Minibinder mutations against Agrococcus jejuensis peptide methionine sulfoxide reductase

The target is peptide methionine sulfoxide reductase from Agrococcus jejuensis.

Target sequence: MHHDDLDALVDRVPLGWSRHDVDGRAWGLTRVDHAEGRSSTIEGEELGGTGRMSANVWRTASGTHLKPCEMPAEQVLAVLRALPTTD

Starting binder sequence: SDEDLVEFVLEQIETIEELLREAKSGDPSRHRRLLRQIKKQAKNLLDFIDEVIEEIERENDPDDEEVTKEKIKRLREFKKLLKQYIRKIEAAL

Folding the sequences together gives this model.
Amino acid sequence: MHHDDLDALVDRVPLGWSRHDVDGRAWGLTRVDHAEGRSSTIEGEELGGTGRMSANVWRTASGTHLKPCEMPAEQVLAVLRALPTTD
Amino acid sequence: SDEDLVEFVLEQIETIEELLREAKSGDPSRHRRLLRQIKKQAKNLLDFIDEVIEEIERENDPDDEEVTKEKIKRLREFKKLLKQYIRKIEAAL
């Protein structure tokens, strides 16, 4: 996973904890950035349900990389894509 | 460059060390969840290091073989360190 589309998806998640509607379900997402934004950790959970997502996002000279945490990348991407776009 | 990737890996190791310190100082009821999260990050970094080593080996220039060997050696040392952190986390879980 790389380049422009992933940056836009990650940008939809504010730093810290935030509450979102994901396909009609309430989710809590937590984003923490490290290394001046070159590394992000995004954790998400469905409030009152069992949905989860977890990934590291790494920005290197070769591009942006999504590293899902013990789950398929599509599980993470489905949640991010459901968030409202920014700008 | 290969050196930028080695520096990035080191930076991520330092991030993991910081997270481990924060897990120890945080809410005891969430300690295990934080350790599981850190373990996942460390495992992702192990996989990334393997990818970096593989790329360096594919692009190996015979004229720079000793420099290439040193980069791979450093990356393997980083893997050993990460495996030690993972074992410590597993023992704490």
């Amino acid at each position: 996973m790389h380049h422009d589309d992933l940056d836009a998806l990650v940008d939809r998640v504010p730093l810290g904890w935030s509450r979102h509607d994901v396909d009609g379900r309430a989710w809590g997402l937590t984003r923490v950035d490290h290394a001046e934004g070159r590394s992000s950790t995004i954790e998400g959970e469905e409030l009152g349900g069992t949905g989860r997502m977890s990934a590291n996002v790494w920005r290197t000279a070769s591009g942006t990389h999504l590293k899902p945490c013990e789950m398929p990348a599509e599980q993470v991407l489905a949640v991010l894509r459901a968030l409202p776009t920014t700008d | 460059s290969d050196e930028d990737l080695v520096e990035f890996v080191l930076e991520q190791i330092e991030t993991i060390e910081e997270l481990l310190r924060e897990a120890k100082s945080g809410d005891p009821s969430r300690h295990r969840r934080l350790l599981r999260q850190i373990k996942k990050q460390a495992k992702n970094l192990l996989d990334f290091i393997d990818e970096v080593i593989e790329e360096i080996e594919r692009e190996n220039d015979p004229d720079d073989e000793e420099v290439t060997k040193e980069k791979i050696k450093r990356l393997r040392e980083f893997k050993k360190l990460l495996k030690q952190y993972i074992r410590k986390i597993e023992a704490a879980l």

All structures and binding effects described here come from computation, not from measurement.

The first candidate carries Q41M in helix 2 of the binder, where Q41 hydrogen-bonds to target T41 and rests against target N56. The variant is predicted to bind far better than the starting design. M41 only grazes target H34, T41 and N56, but binder E11 now packs against target R38, binder Q37 meets target T41, and binder K40 forms a salt bridge with target E43. A nonpolar side chain may be cheaper to bury here than an amide, which must shed its water. This candidate becomes the incumbent, the design on which further mutations are made.

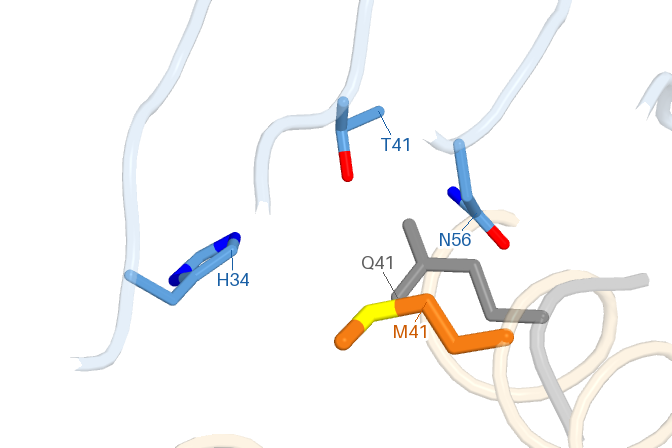
Q41M beside target H34, T41 and N56, with the old side chain in gray, the new one in orange and target residues in blue. Here and below, any dashes link polar atoms that lie close in one sampled model; the text counts only contacts that most of the models share.

Next come F8L and T15M in helix 1, with K43E in helix 2. Binder F8 lies against target W58 and T60, binder T15 touches target H34, and binder K43 pairs with target E70. Modeling suggests that the binder loses much of its affinity. The pose shifts, with L8 moving to target R38, M15 staying on target H34 and E43 finding no lasting partner. Losing the aromatic ring or the salt bridge could contribute, but their effects cannot be separated.

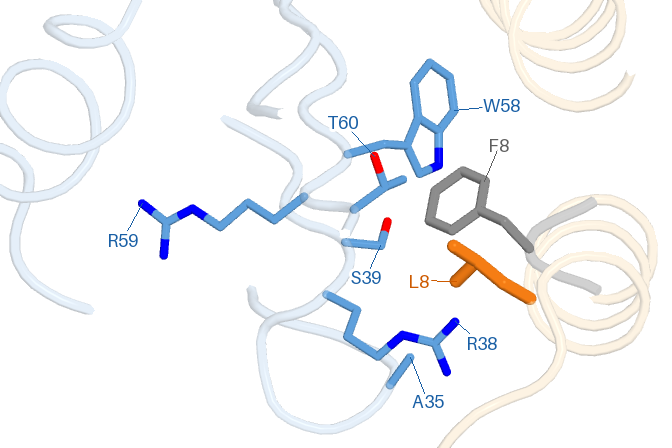
F8L with target A35, R38, S39, W58, R59 and T60.

Another candidate has T15M alone, replacing the small threonine next to target H34. The prediction flags a large affinity loss. M15 reaches target H34 and S39, while binder E11 stops packing against target A35 and R38. The longer side chain may unsettle helix 1 in this background, though the contacts do not establish a cause.

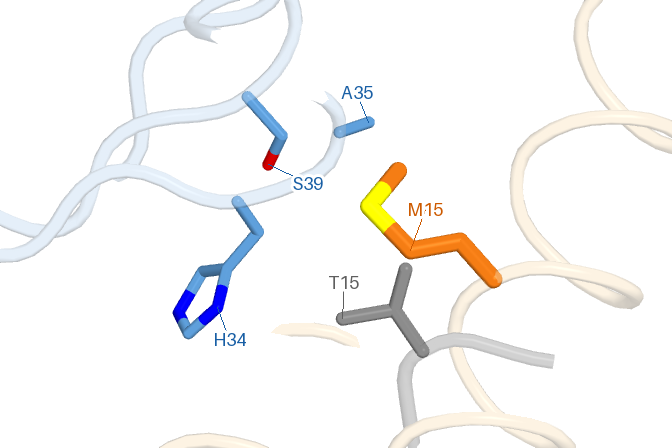
T15M with target H34, A35 and S39.

Q37N, M41F and L45Q all fall in helix 2. Binder Q37 touches target T41, M41 brushes target H34, T41 and N56, and L45 sits against target W58. What they do, in the model, is sharply reduce binding. No reliable placement of the binder emerges, so the new contacts are unknown. A rigid ring may crowd position 41, and glutamine is probably a poorer partner than leucine for the target's tryptophan.

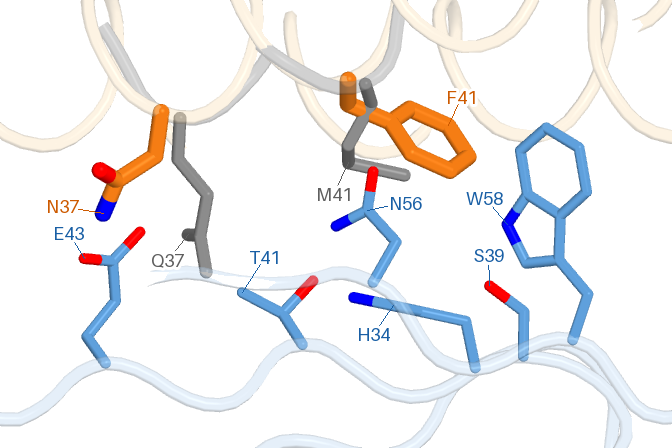
M41F and Q37N laid onto the incumbent's pose, near target H34, S39, T41, E43, N56 and W58.

F8M replaces the helix 1 ring that rests on target W58 and T60. With this mutation, binding is expected to be compromised. M8 keeps both partners, but binder E11 loses its packing on target R38 and binder K43 its salt bridge to target E70. New packing by binder Q12 and F48 apparently does not compensate, so the cost may lie in small adjustments across the interface.

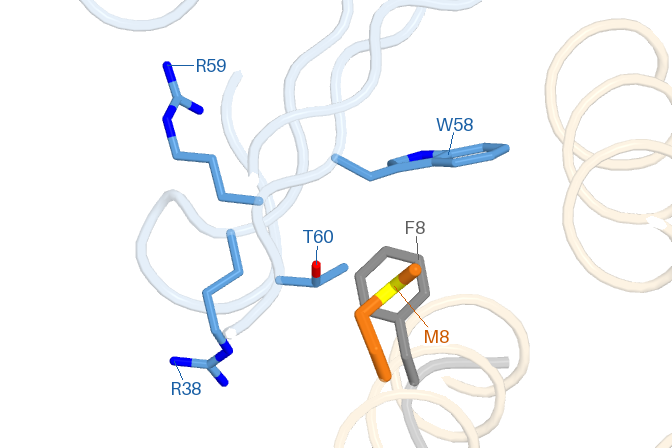
F8M with target R38, W58, R59 and T60.

The next candidate combines L19T in helix 1 with M41V and E51A in helix 2. Binder L19 leans on target H34, M41 lies loosely by target H34, T41 and N56, and E51 forms a salt bridge with target K67. In our computational screen, the set is predicted to weaken binding greatly. The binder adopts a different pose: T19 and V41 contact target W17, T19 hydrogen-bonds to target R19, and A51 has no stable partner. Shortening these side chains together probably leaves too little to hold the original arrangement.

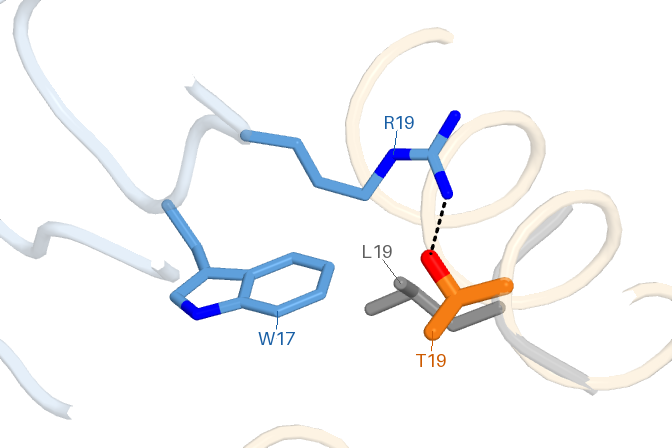
L19T with target W17 and R19, the old binder laid onto the new pose.

M41N puts an amide where the binder's methionine skims target H34, T41 and N56. This variant is predicted to bind far worse. N41 packs against target N56 only. Since both glutamine and asparagine fare much worse than methionine, the position seems to prefer a nonpolar side chain with some reach.

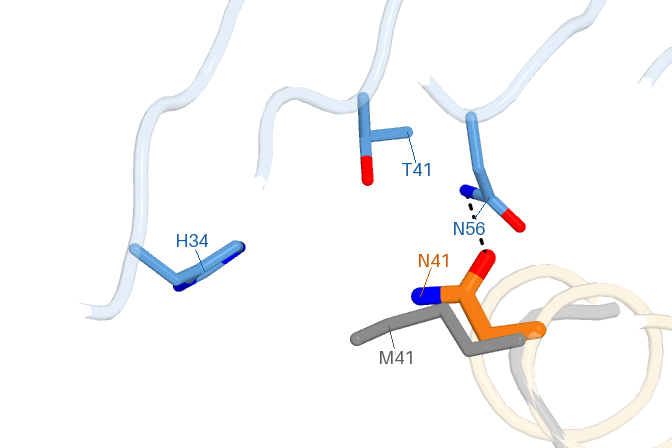
M41N with target H34, T41 and N56.

F8L and T15M appear again, this time with E51D. In the incumbent, F8 contacts target W58 and T60, T15 contacts target H34, and E51 pairs with target K67. Modeling suggests that the binder gains affinity. L8 sits on target R38 and M15 on target H34, while D51 keeps the salt bridge and adds packing and a hydrogen bond with target H65. Binder Q12 also engages target W58, although binder E11 and L19 lose packing. The same helix 1 mutations fare badly alongside K43E, so their effect seems to depend on context, perhaps on the shorter acid fitting between target H65 and K67. All three mutations join Q41M in the new incumbent.

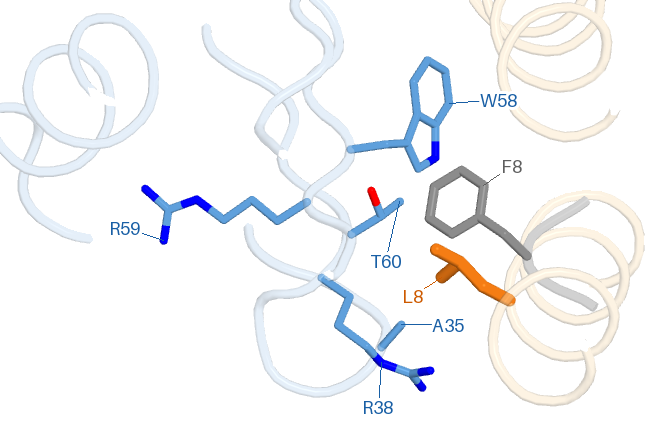
F8L with target A35, R38, W58, R59 and T60.

E11Y, L45M and D47Y alter a helix 1 salt bridge to target R38 and helix 2 contacts with target W58 and K67, respectively. The computed flag is a large affinity loss. The model cannot place this binder with confidence. Exchanging two acids for bulky rings beside positively charged target residues may spoil both charge pairing and fit.

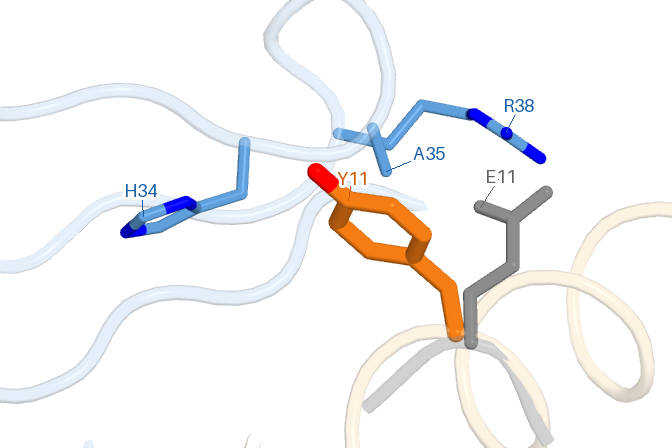
E11Y laid onto the incumbent's pose, near target H34, A35 and R38.

K40D, F48P and E55V run along helix 2. Binder K40 lies against target C69 and E70, F48 covers target W58, T60 and H65, and E55 hydrogen-bonds to target S62. Their predicted effect, basically, is to cut binding severely. There is no dependable complex to inspect, but proline tends to break a helix, and D40 would bring a negative charge close to target E70.

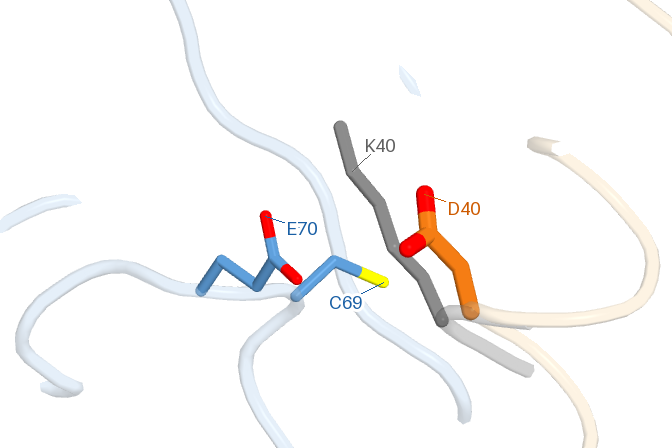
K40D laid onto the incumbent's pose, near target C69 and E70.

F48Y adds just a hydroxyl to the binder ring that covers target W58, T60 and H65. If it is made, binding is expected to be badly compromised. The bound arrangement becomes uncertain. The ring probably occupies a snug site with no room or hydrogen-bond partner for the extra oxygen.

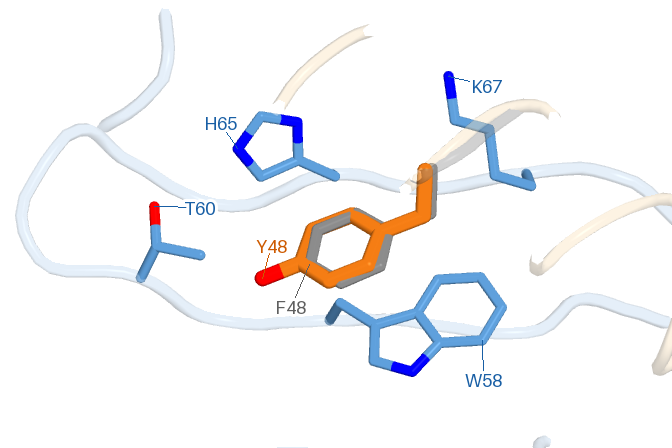
F48Y laid onto the incumbent's pose, near target W58, T60, H65 and K67.

M41S, N44E and D47W change the middle of helix 2. Binder M41 lightly touches target T41, N56 and W58, and D47 rests on target K67. Binder N44 packs among target N56, W58 and K67, hydrogen-bonding to N56 and to the target backbone at K67 and P68. Our screen predicts much weaker binding, and it yields no trustworthy pose. One plausible cause is that glutamate is longer than asparagine and cannot donate hydrogen bonds as the amide does, though the other mutations may matter as much.

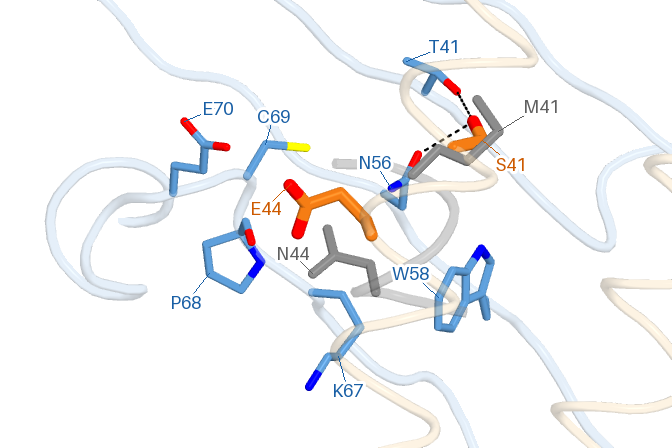
N44E and M41S with target T41, N56, W58, K67, P68, C69 and E70.

Q12T in helix 1 comes with K40H and M41L in helix 2. Binder Q12 hydrogen-bonds to target S39 and W58, K40 contacts target C69 and E70, and M41 grazes target T41, N56 and W58. The variant is predicted to bind better. T12 keeps the bond and packing with target W58, H40 keeps the lysine's partners, and L41 settles against target N56 and W58. Binder L8 also reaches target W58, and binder K43 pairs with target E70. More compact side chains may let the helices close around the tryptophan, although no single mutation can be credited. This candidate becomes the incumbent.

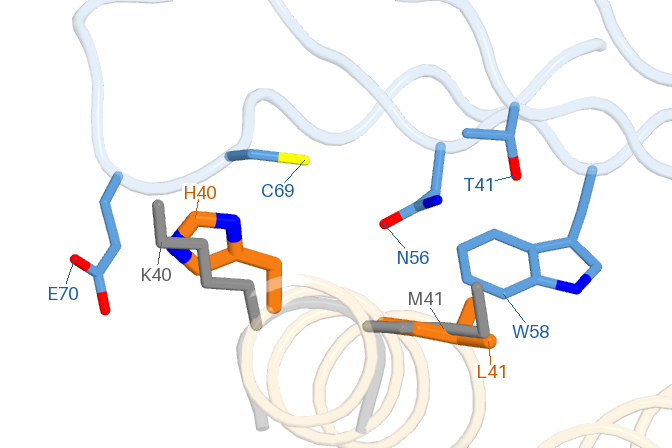
K40H and M41L with target T41, N56, W58, C69 and E70.

T12K, F48L and E55V follow. Binder T12 hydrogen-bonds to target W58, F48 lies over target W58, T60 and H65, and E55 only just reaches target S62. Modeling suggests a steep loss of affinity, with no well-defined complex. A long, charged lysine on one side of target W58 and a smaller leucine on another could undo the packing around it.

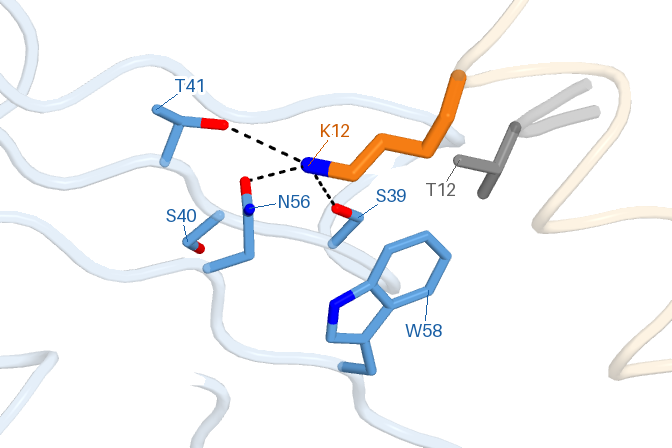
T12K with target S39, S40, T41, N56 and W58.

E11M removes the helix 1 acid that forms a salt bridge with target R38. The prediction flags it as a possible no-op for affinity. M11 packs against target A35 instead, so either the salt bridge is worth little or the new nonpolar contact offsets its loss. The incumbent keeps E11.

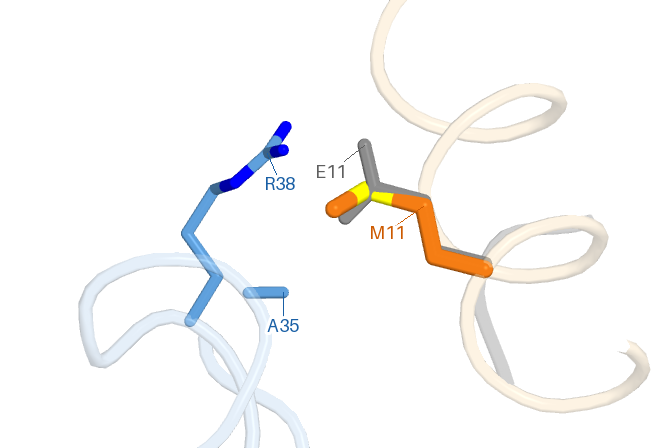
E11M with target A35 and R38.

G26M and D27P change binder loop residues with no persistent target contact, while D47E lengthens the helix 2 acid resting on target K67. What they do, in the model, is leave binding about as it was. The loop still makes no steady contact, and E47 stays on target K67, presumably because it preserves the charge. None is carried forward.

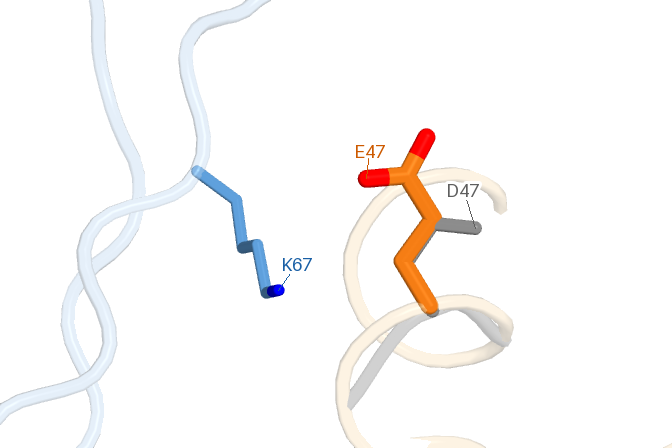
D47E with target K67.

K39N, F48N and D51W all sit in helix 2. Binder K39 pairs with target E70, F48 covers target W58, T60 and H65, and D51 links target H65 and K67. With these mutations, binding is expected to suffer heavily. The binder has no convincing position on the target, perhaps because two salt bridges and a broad nonpolar contact are removed at once.

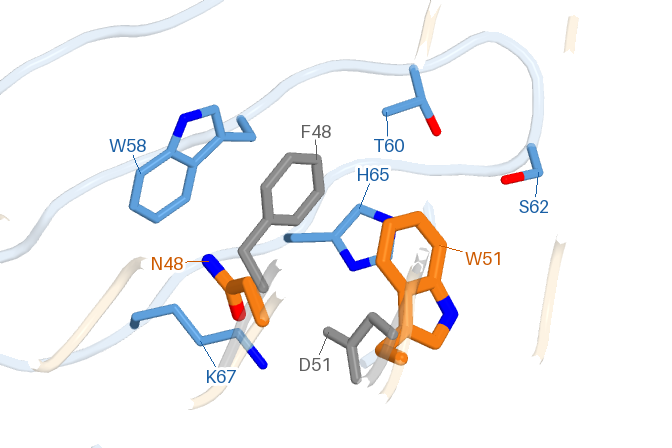
F48N and D51W laid onto the incumbent's pose, near target W58, T60, S62, H65 and K67.

Another candidate carries M15L, N44S and F48L. Binder M15 touches target H34, N44 bonds to target N56 and the backbone of target K67 and P68, and F48 contacts target W58, T60 and H65. In our screen, the combination is predicted to weaken binding greatly. Both leucines keep their predecessors' partners, and S44 hydrogen-bonds to target N56 and W58, but the backbone bonds disappear. Binder L5, T12 and L41 each lose a contact too. Serine may be too short to reach the backbone, and leucine may fill the phenylalanine's site poorly.

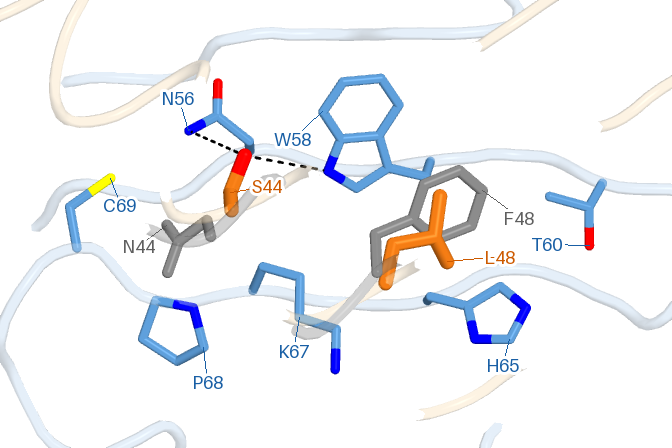
N44S and F48L with target N56, W58, T60, H65, K67, P68 and C69.

L5F and E11I in helix 1 are combined with K43E in helix 2. Binder L5 touches target T60, while E11 and K43 form salt bridges with target R38 and E70, respectively. The variant is predicted to bind worse. F5 stays on target T60, I11 meets target A35, and binder E7 takes over the bridge to target R38. Binder E43 now sits near target E70, making repulsion a likely contributor, though it is not tested alone.

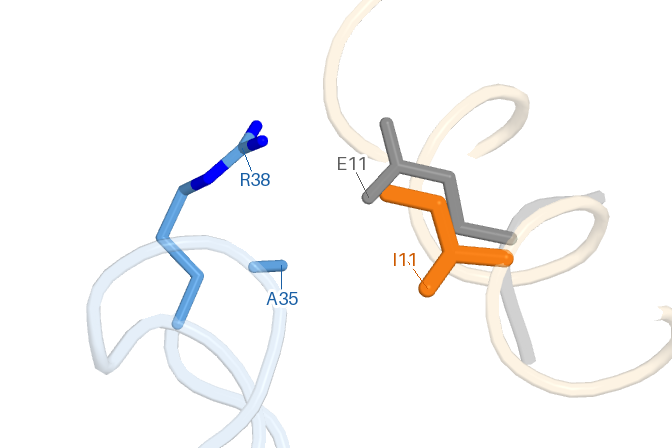
E11I with target A35 and R38.

The best design overall is the incumbent formed by Q12T, K40H and M41L. It differs from the start by F8L, Q12T, T15M, K40H, Q41L and E51D, has a confidently modeled interface, and is predicted to bind far better than the starting design.

Final binder sequence: SDEDLVELVLETIEMIEELLREAKSGDPSRHRRLLRQIKHLAKNLLDFIDDVIEEIERENDPDDEEVTKEKIKRLREFKKLLKQYIRKIEAAL

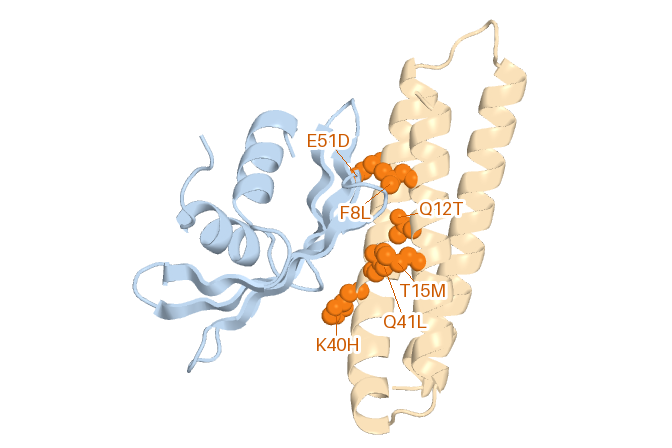
The whole final complex, with the target in pale blue, the binder in pale orange and side chains that differ from the start as orange spheres.

The predictions favor a binder whose two contacting helices surround target W58, here with binder L8, T12, L41, N44, L45 and F48. Binder position 41 does best with a medium-sized nonpolar side chain, methionine or leucine, and poorly with an amide. Position 48 favors phenylalanine, and even tyrosine is predicted to be very costly. Position 44 appears to suit asparagine, which reaches both target N56 and the backbone of target K67 and P68, although it is only ever replaced alongside other mutations.

Around this center, the predictions favor complementary charges: binder D51 by target H65 and K67, an acid at binder position 47 by target K67, and binder K39 and K43 by target E70. Binder position 11 tolerates methionine, and the loop at 26 and 27 accepts the changes tried. Binder L8 and M15 depend on their context, with T15M alone predicted to be strongly harmful. The modeled results argue against acids facing target E70, proline within helix 2 and shortening several anchoring side chains at once, though each of these cautions rests on combined mutations.